# Side-chain replacements in a minibinder designed against a UPF0102 protein

The target was the Bacillota UPF0102 protein KHW56_06805, possibly a single domain of it: MNALGRFGEDHAARWLQESGCTVLERGWRFGHGEIDLIILDGEDLAFVEVKTRSPDYLVRPAEAVGPAKRRKLIETALYYTMEHPEYSGYQPRFDVMEIVAQPADGSWSILEQTYWKGAFDVNGSL

The starting design was a 69-residue minibinder: GPKPDVLVKIRPLAPGSENFEMVEYERDDAGRLRVAATWRLAADMRDTVDRYLAPLRERYPGLEVEEIR

This is the structural model for those sequences.
């Protein structure tokens, strides 16, 4: 993960904590799957994909999480719940956080942020 | 309270769909079944579900898995 992506994930984790969520995991891996963030949001156990990019992008990647990625994320989430029975009773949810950031003063400055709760399921985005 | 029994139901996501949902249930302290989680899954994830269910049965020896048309 590059510096922009690391910044975006760090920001997403802090933003979610400040929004009242509990951040359980960062970069959780099982087999060949990885989930950027795992959080508790009320009665939901949310698996969050963080997408970070610069504003100089000519084509906005508003592309949905593709079918193969969706299946991998859902599979990885199933194994997380198997390993963490303490979260039984929370409803699984798959989210996307989009962050647009640019260089500023030796770090990054956020221009835009959009958080899509329940962004996808097995049938597709939104 | 006592450990709740766990029940899993697997059924089509919609009529005629090859995609399916897996619904996990737990018993509450009053003995009533409550939905613990609902997973919407692609048809080709059935092997993944079977691999998931094996250790779940070990954790909950009374686990019942019901296929619903």
């Amino acid at each position: 993960m590059n510096a922009l992506g690391r910044f975006g994930e760090d920001h997403a984790a802090r933003w979610l904590q400040e929004s009242g969520c509990t951040v359980l995991e960062r970069g959780w891996r099982f087999g060949h799957g990885e989930i950027d963030l795992i959080i508790l949001d009320g009665e939901d156990l949310a698996f969050v994909e963080v997408k970070t990019r610069s504003p100089d992008y000519l084509v906005r990647p508003a592309e949905a999480v593709g079918p193969a990625k969706r299946r991998k994320l859902i599979e990885t989430a199933l194994y997380y719940t198997m390993e963490h029975p303490e979260y039984s009773g929370y409803q699984p949810r798959f989210d996307v956080m989009e962050i647009v950031a640019q260089p500023a003063d030796g770090s990054w400055s956020i221009l835009e942020q959009t958080y899509w709760k329940g962004a996808f399921d097995v049938n597709g985005s939104l | 309270g006592p450990k709740p029994d766990v029940l899993v139901k697997i059924r089509p996501l919609a009529p005629g769909s090859e995609n399916f949902e897996m619904v996990e249930y737990e018993r509450d302290d009053a003995g009533r079944l409550r939905v613990a989680a609902t997973w919407r899954l692609a048809a080709d994830m059935r092997d993944t579900v079977d691999r998931y269910l094996a250790p779940l049965r070990e954790r909950y020896p009374g686990l019942e898995v019901e296929e619903i048309r």

The site comprised a target helix running through R71, E75, L78 and M82, the following loop and strand from P85 to F94, and a carboxy-terminal loop around V122. The binder's third strand hydrogen-bonded to the target strand and set W39 against target A77, L78, T81 and P92, while the binder's helix lay along that of the target.

Every structure and outcome described here was computed, and none was measured. Each variant was compared with the parent sequence, meaning the best design up to that point. Replacements always refer to the binder.

## The binder helix and amino terminus

R51P, in the binder helix, was predicted to be neutral and was not retained. Arginine had formed a salt bridge with target E75, whereas proline only grazed target Y79. The bridge thus appeared dispensable in this background, although contacts shifted elsewhere and may have compensated.

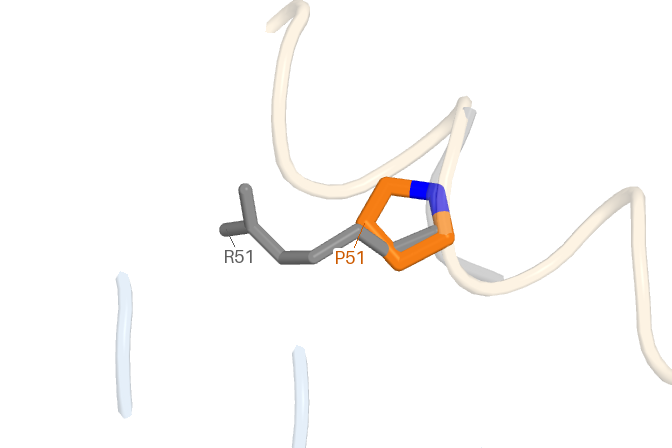
R51P is shown with no target residue near enough to draw; close-ups use gray for the old side chain, orange for the new and blue for the target. Only one of the repeated predictions is pictured each time, with dashes for its possible hydrogen bonds; only those that persist from model to model count as bonds in the text.

With K3R, the modelled interaction became stronger, and this variant became the parent sequence. Neither lysine nor arginine made steady target contact from this loop, so local contacts do not explain the gain. Elsewhere, binder A36 acquired a backbone hydrogen bond to target G89 and W39 reached target F94, while binder N19 and T48 lost hydrogen bonds.

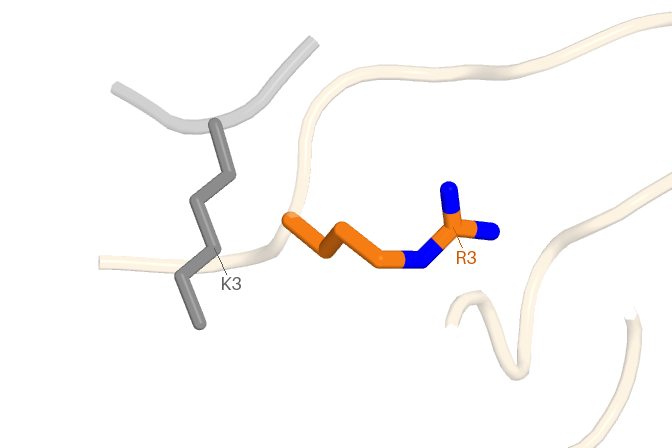
K3R is shown with no target residue close enough to be drawn.

## The binder sheet and adjoining contacts

E26L and D44N together were predicted to weaken binding and were discarded. In the second strand, leucine could not make the glutamate's hydrogen bond to target S88. In the loop before the helix, uncharged asparagine reduced a salt bridge with target R71 to a hydrogen bond. The backbone bond to target G89 also disappeared, and the cost could not be assigned to either replacement alone.

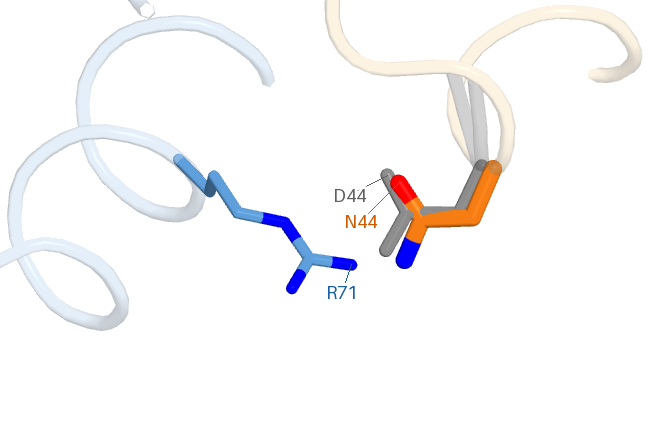
D44N is shown beside target R71.

A36L left predicted binding about the same and was not adopted. Leucine preserved the third strand's backbone bond to target G89 and added packing against that residue, but binder E26 lost its bond to target S88. A glycine presumably offered little surface for a larger side chain to cover.

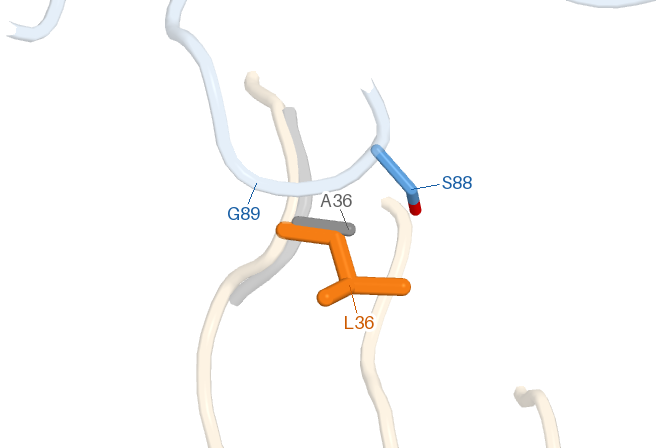
A36L is shown with target S88 and G89.

For A42W, the prediction was neutral, and the parent sequence stood. Alanine in this loop had no steady contact, whereas tryptophan lay against target R70, R71, I74 and V122. That new surface may have been offset by losses along the third strand, including contacts with target G89 and F94.

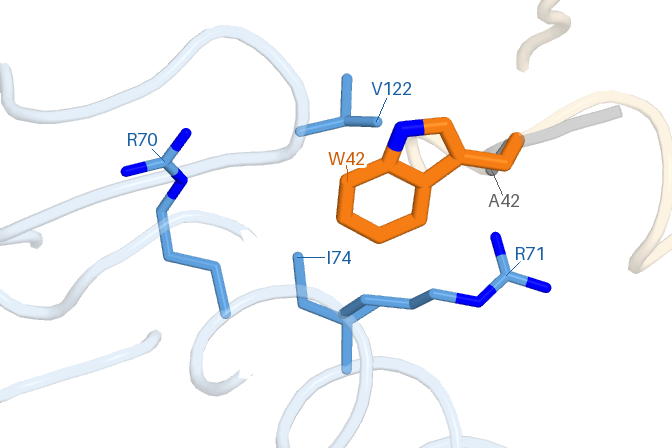
A42W is shown among target R70, R71, I74 and V122.

W39E was predicted to be severely deleterious and was rejected. From the third strand, tryptophan had packed against target A77, L78, T81, P92 and F94; with glutamate, the complex could not be modelled reliably. A smaller, charged side chain probably left this largely nonpolar pocket unfilled and would have been costly to bury.

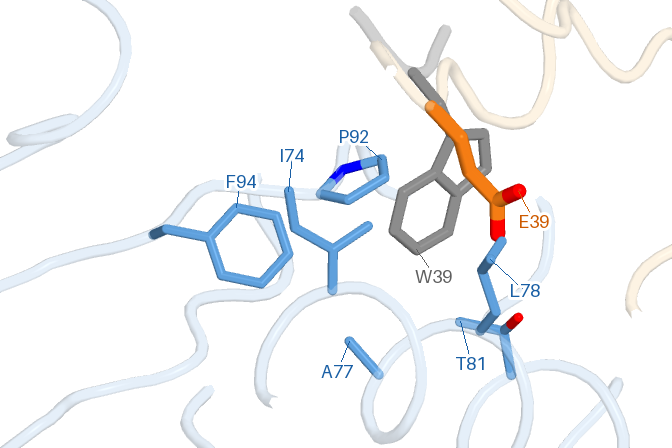
W39E is overlaid on the earlier pose, with target I74, A77, L78, T81, P92 and F94.

R51P, now made in the K3R background, was predicted to weaken binding and was set aside. Proline kept a backbone hydrogen bond to target Y79 but lost the salt bridge with target E75, and contacts around target R71 rearranged. Proline can also strain a helix. Since the same replacement had been neutral earlier, its cost appeared to depend on the surrounding interface.

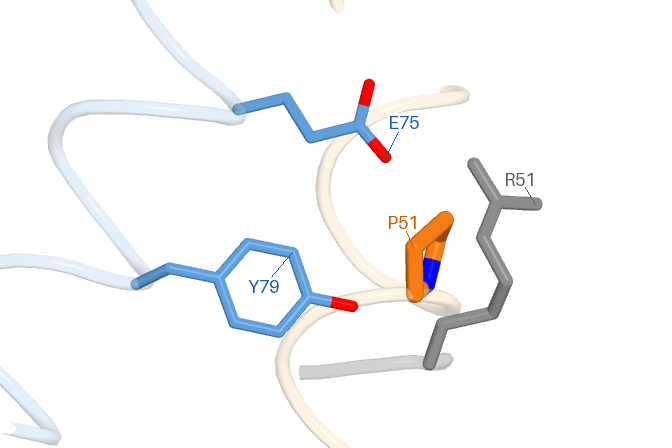
R51P is shown with target E75 and Y79.

The A42F variant was predicted to bind more tightly and became the parent sequence. Phenylalanine met target R71 and V122 where alanine had made no steady contact. Binder W39, L41 and M45 gained packing, although some contacts from the sheet, including the backbone bond to target G89, were lost. Aromatic bulk alone was an insufficient explanation, given the neutral tryptophan; the smaller ring may have been easier to accommodate.

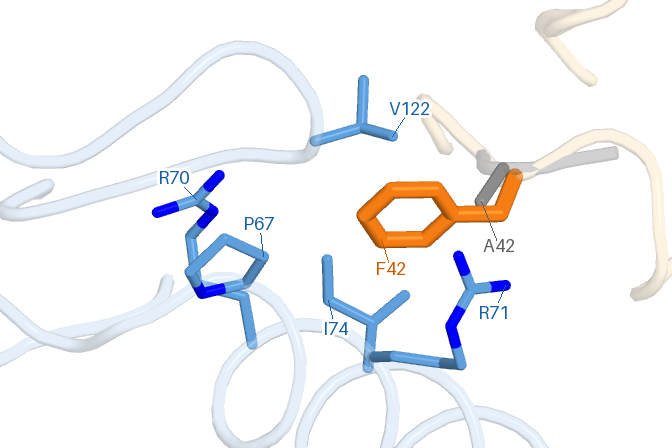
A42F is shown among target P67, R70, R71, I74 and V122.

A36V made no appreciable difference to the modelled interaction and was not kept. Alanine had only brushed target G89, Y90 and Q91, while valine packed against G89. As with leucine, extra nonpolar bulk at this strand position seemed to offer little.

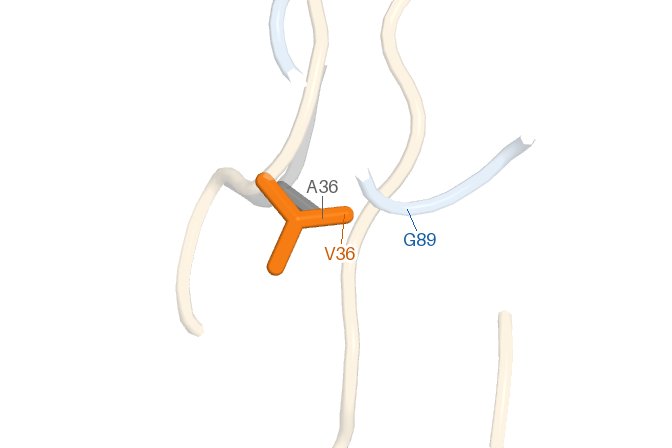
A36V is shown beside target G89.

Combining M22P with L41I was predicted to weaken binding greatly, and both were dropped. In the parent sequence, binder L41 in the third strand rested on target L78, which M22 in the second strand scarcely reached. The variant yielded no dependable pose. Proline lacks an amide hydrogen and may have disrupted the sheet, while isoleucine's branching may have altered packing, but their effects were not separated.

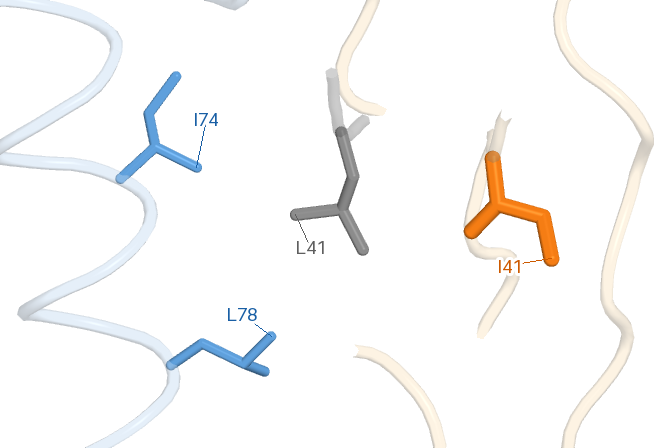
L41I is overlaid on the earlier pose, with target I74 and L78.

## Contacts from the binder loops and helix

The modelled interaction became much weaker with L13W, which was rejected. Leucine in this loop had made only marginal contact with target V122 and N123, and tryptophan packed against both. The added contact does not explain the outcome, though the large ring may have strained the loop or the approach to the target.

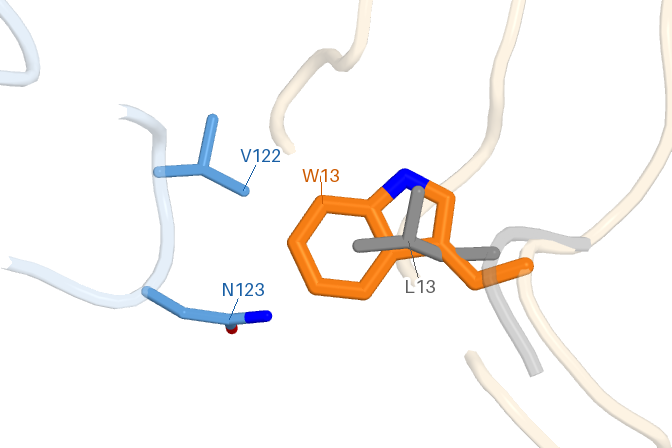
L13W is shown with target V122 and N123.

The V49Y variant was predicted to bind more weakly and was not retained. From this helix position, both valine and tyrosine only skimmed target L78, so the ring added no evident packing. Neighbouring binder T48 lost its hydrogen bond to target E75, possibly reflecting a local disturbance.

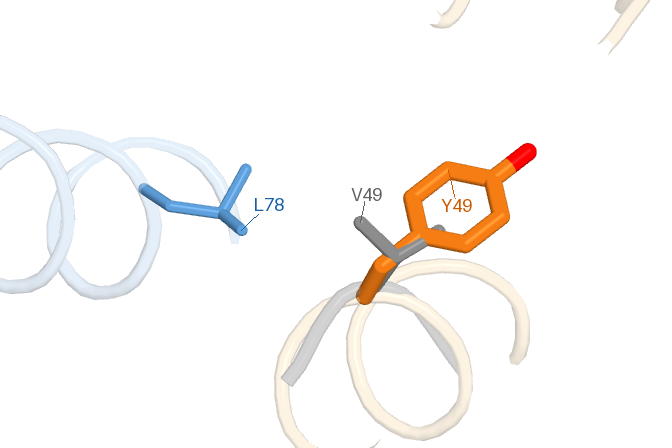
V49Y is shown near target L78.

D5R and T48I were jointly predicted to be beneficial, and both entered the parent sequence. In the amino-terminal loop, arginine hydrogen-bonded to target S88 where aspartate had no steady partner. In the helix, threonine had bonded to target E75 and packed on L78 and Y79; isoleucine instead lay against target R71 and E75, whose carbon stems can support nonpolar packing. The pose shifted, bringing binder P2 onto target P85, and binder L13 and N19 onto target V122. Neither replacement could be credited individually.

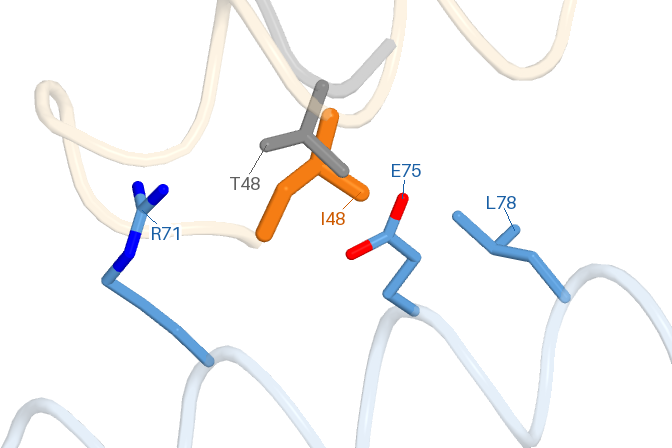
T48I is shown with target R71, E75 and L78.

R5K with N19H, both in loops, was predicted to be neutral, leaving the parent sequence unchanged. Lysine kept the positive charge but lost the hydrogen bond to target S88, while histidine packed on target V122 as asparagine had. Unless the two effects cancelled, that hydrogen bond contributed little.

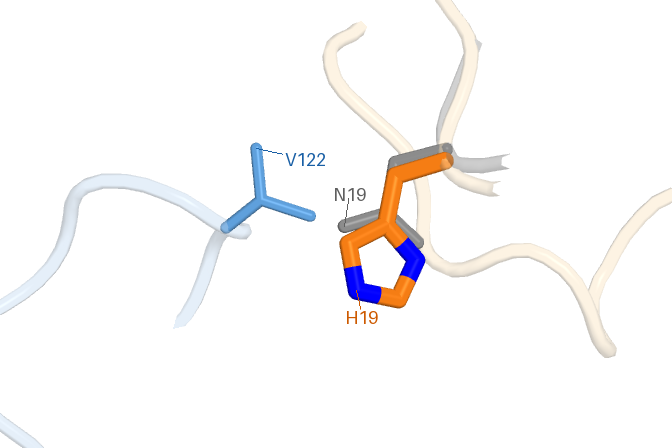
N19H is shown beside target V122.

L13A had little effect on predicted binding and was not carried forward. Leucine now packed against target V122, and alanine gave up that contact without evident cost. Together with the tryptophan result in an earlier background, this suggested a position more tolerant of losing bulk than of gaining it.

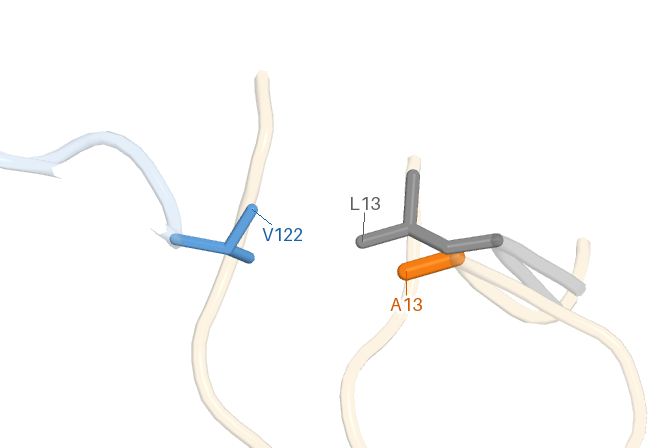
L13A is shown near target V122.

## The sheet beside target S88

A37F was predicted to strengthen binding and was adopted. Alanine in the third strand had packed only on target P92, whereas phenylalanine also reached target T81, Y87 and S88. The ring probably filled space between the target's helix and strand, extending the patch covered by binder W39. Binder R5 switched its hydrogen bond from target S88 to the backbone of target T81.

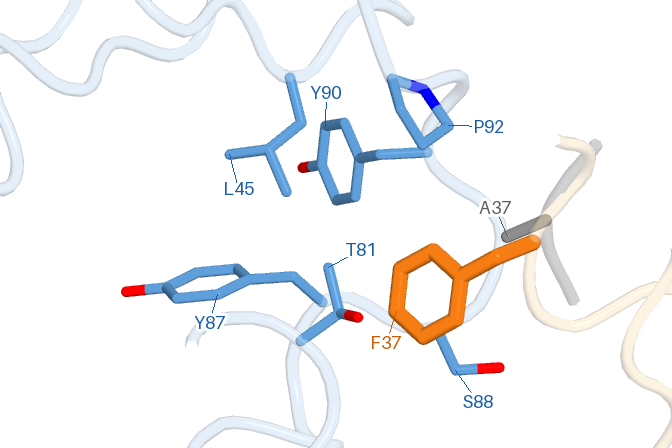
A37F is shown among target L45, T81, Y87, S88, Y90 and P92.

With E26V, the modelled interaction was essentially unchanged, and the parent sequence was kept. Valine, a residue well suited to strands, lost the glutamate's hydrogen bond to target S88 and made only slight contact there. That bond therefore seemed expendable in this background.

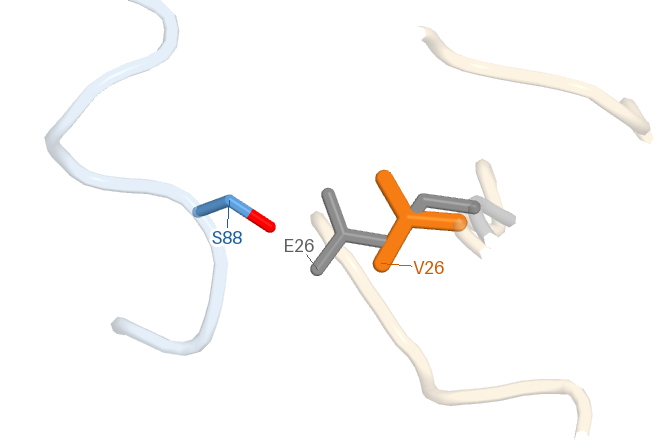
E26V is shown beside target S88.

## The interface as a whole

The best design carried K3R, D5R, A37F, A42F and T48I. It had a confidently modelled interface and was predicted to bind far more tightly than the starting design.

Its sequence was: GPRPRVLVKIRPLAPGSENFEMVEYERDDAGRLRVAFTWRLFADMRDIVDRYLAPLRERYPGLEVEEIR

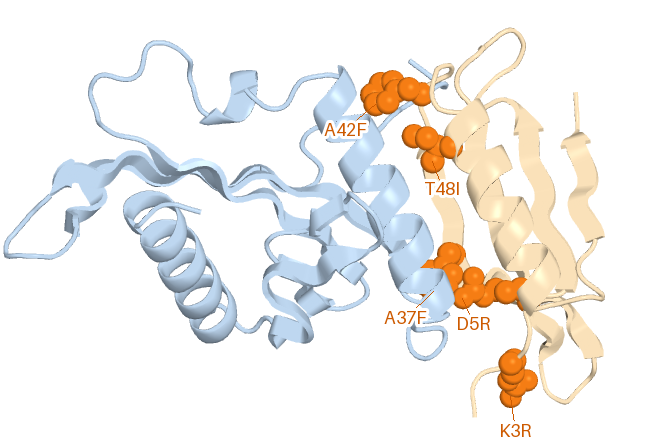
The whole complex is shown with the target in pale blue, the binder in pale orange and side chains differing from the start as orange spheres.

The predictions favored an aromatic centre: binder W39 in the pocket formed by target F47, A77, L78, T81, P92 and F94, with F37 beside it. Backbone hydrogen bonds from binder A36 and T38 to target G89 and Q91 aligned this strand. Near target R70 and V122, phenylalanine was preferred at binder position 42 over alanine or tryptophan.

Along the target helix, the favored design placed nonpolar surface from binder M45, I48, Y52, P55 and L56. Complementary charges accompanied it, with binder D47, R51 and R59 pairing with target R71, E75 and E83, respectively, although most of these helix contacts were never tested singly. Arginine at binder position 3 helped for reasons the contacts did not reveal, and R5 and I48 were supported only as a pair.

Binder positions 26 and 36 were comparatively tolerant. The predictions argued against glutamate at binder position 39, large aromatics at 13 and 49, and the combinations M22P with L41I and E26L with D44N. Proline at 51 was neutral at best. Added contact alone did not ensure tighter predicted binding, and the rings that helped singly were phenylalanines at 37 and 42, on either side of the central tryptophan.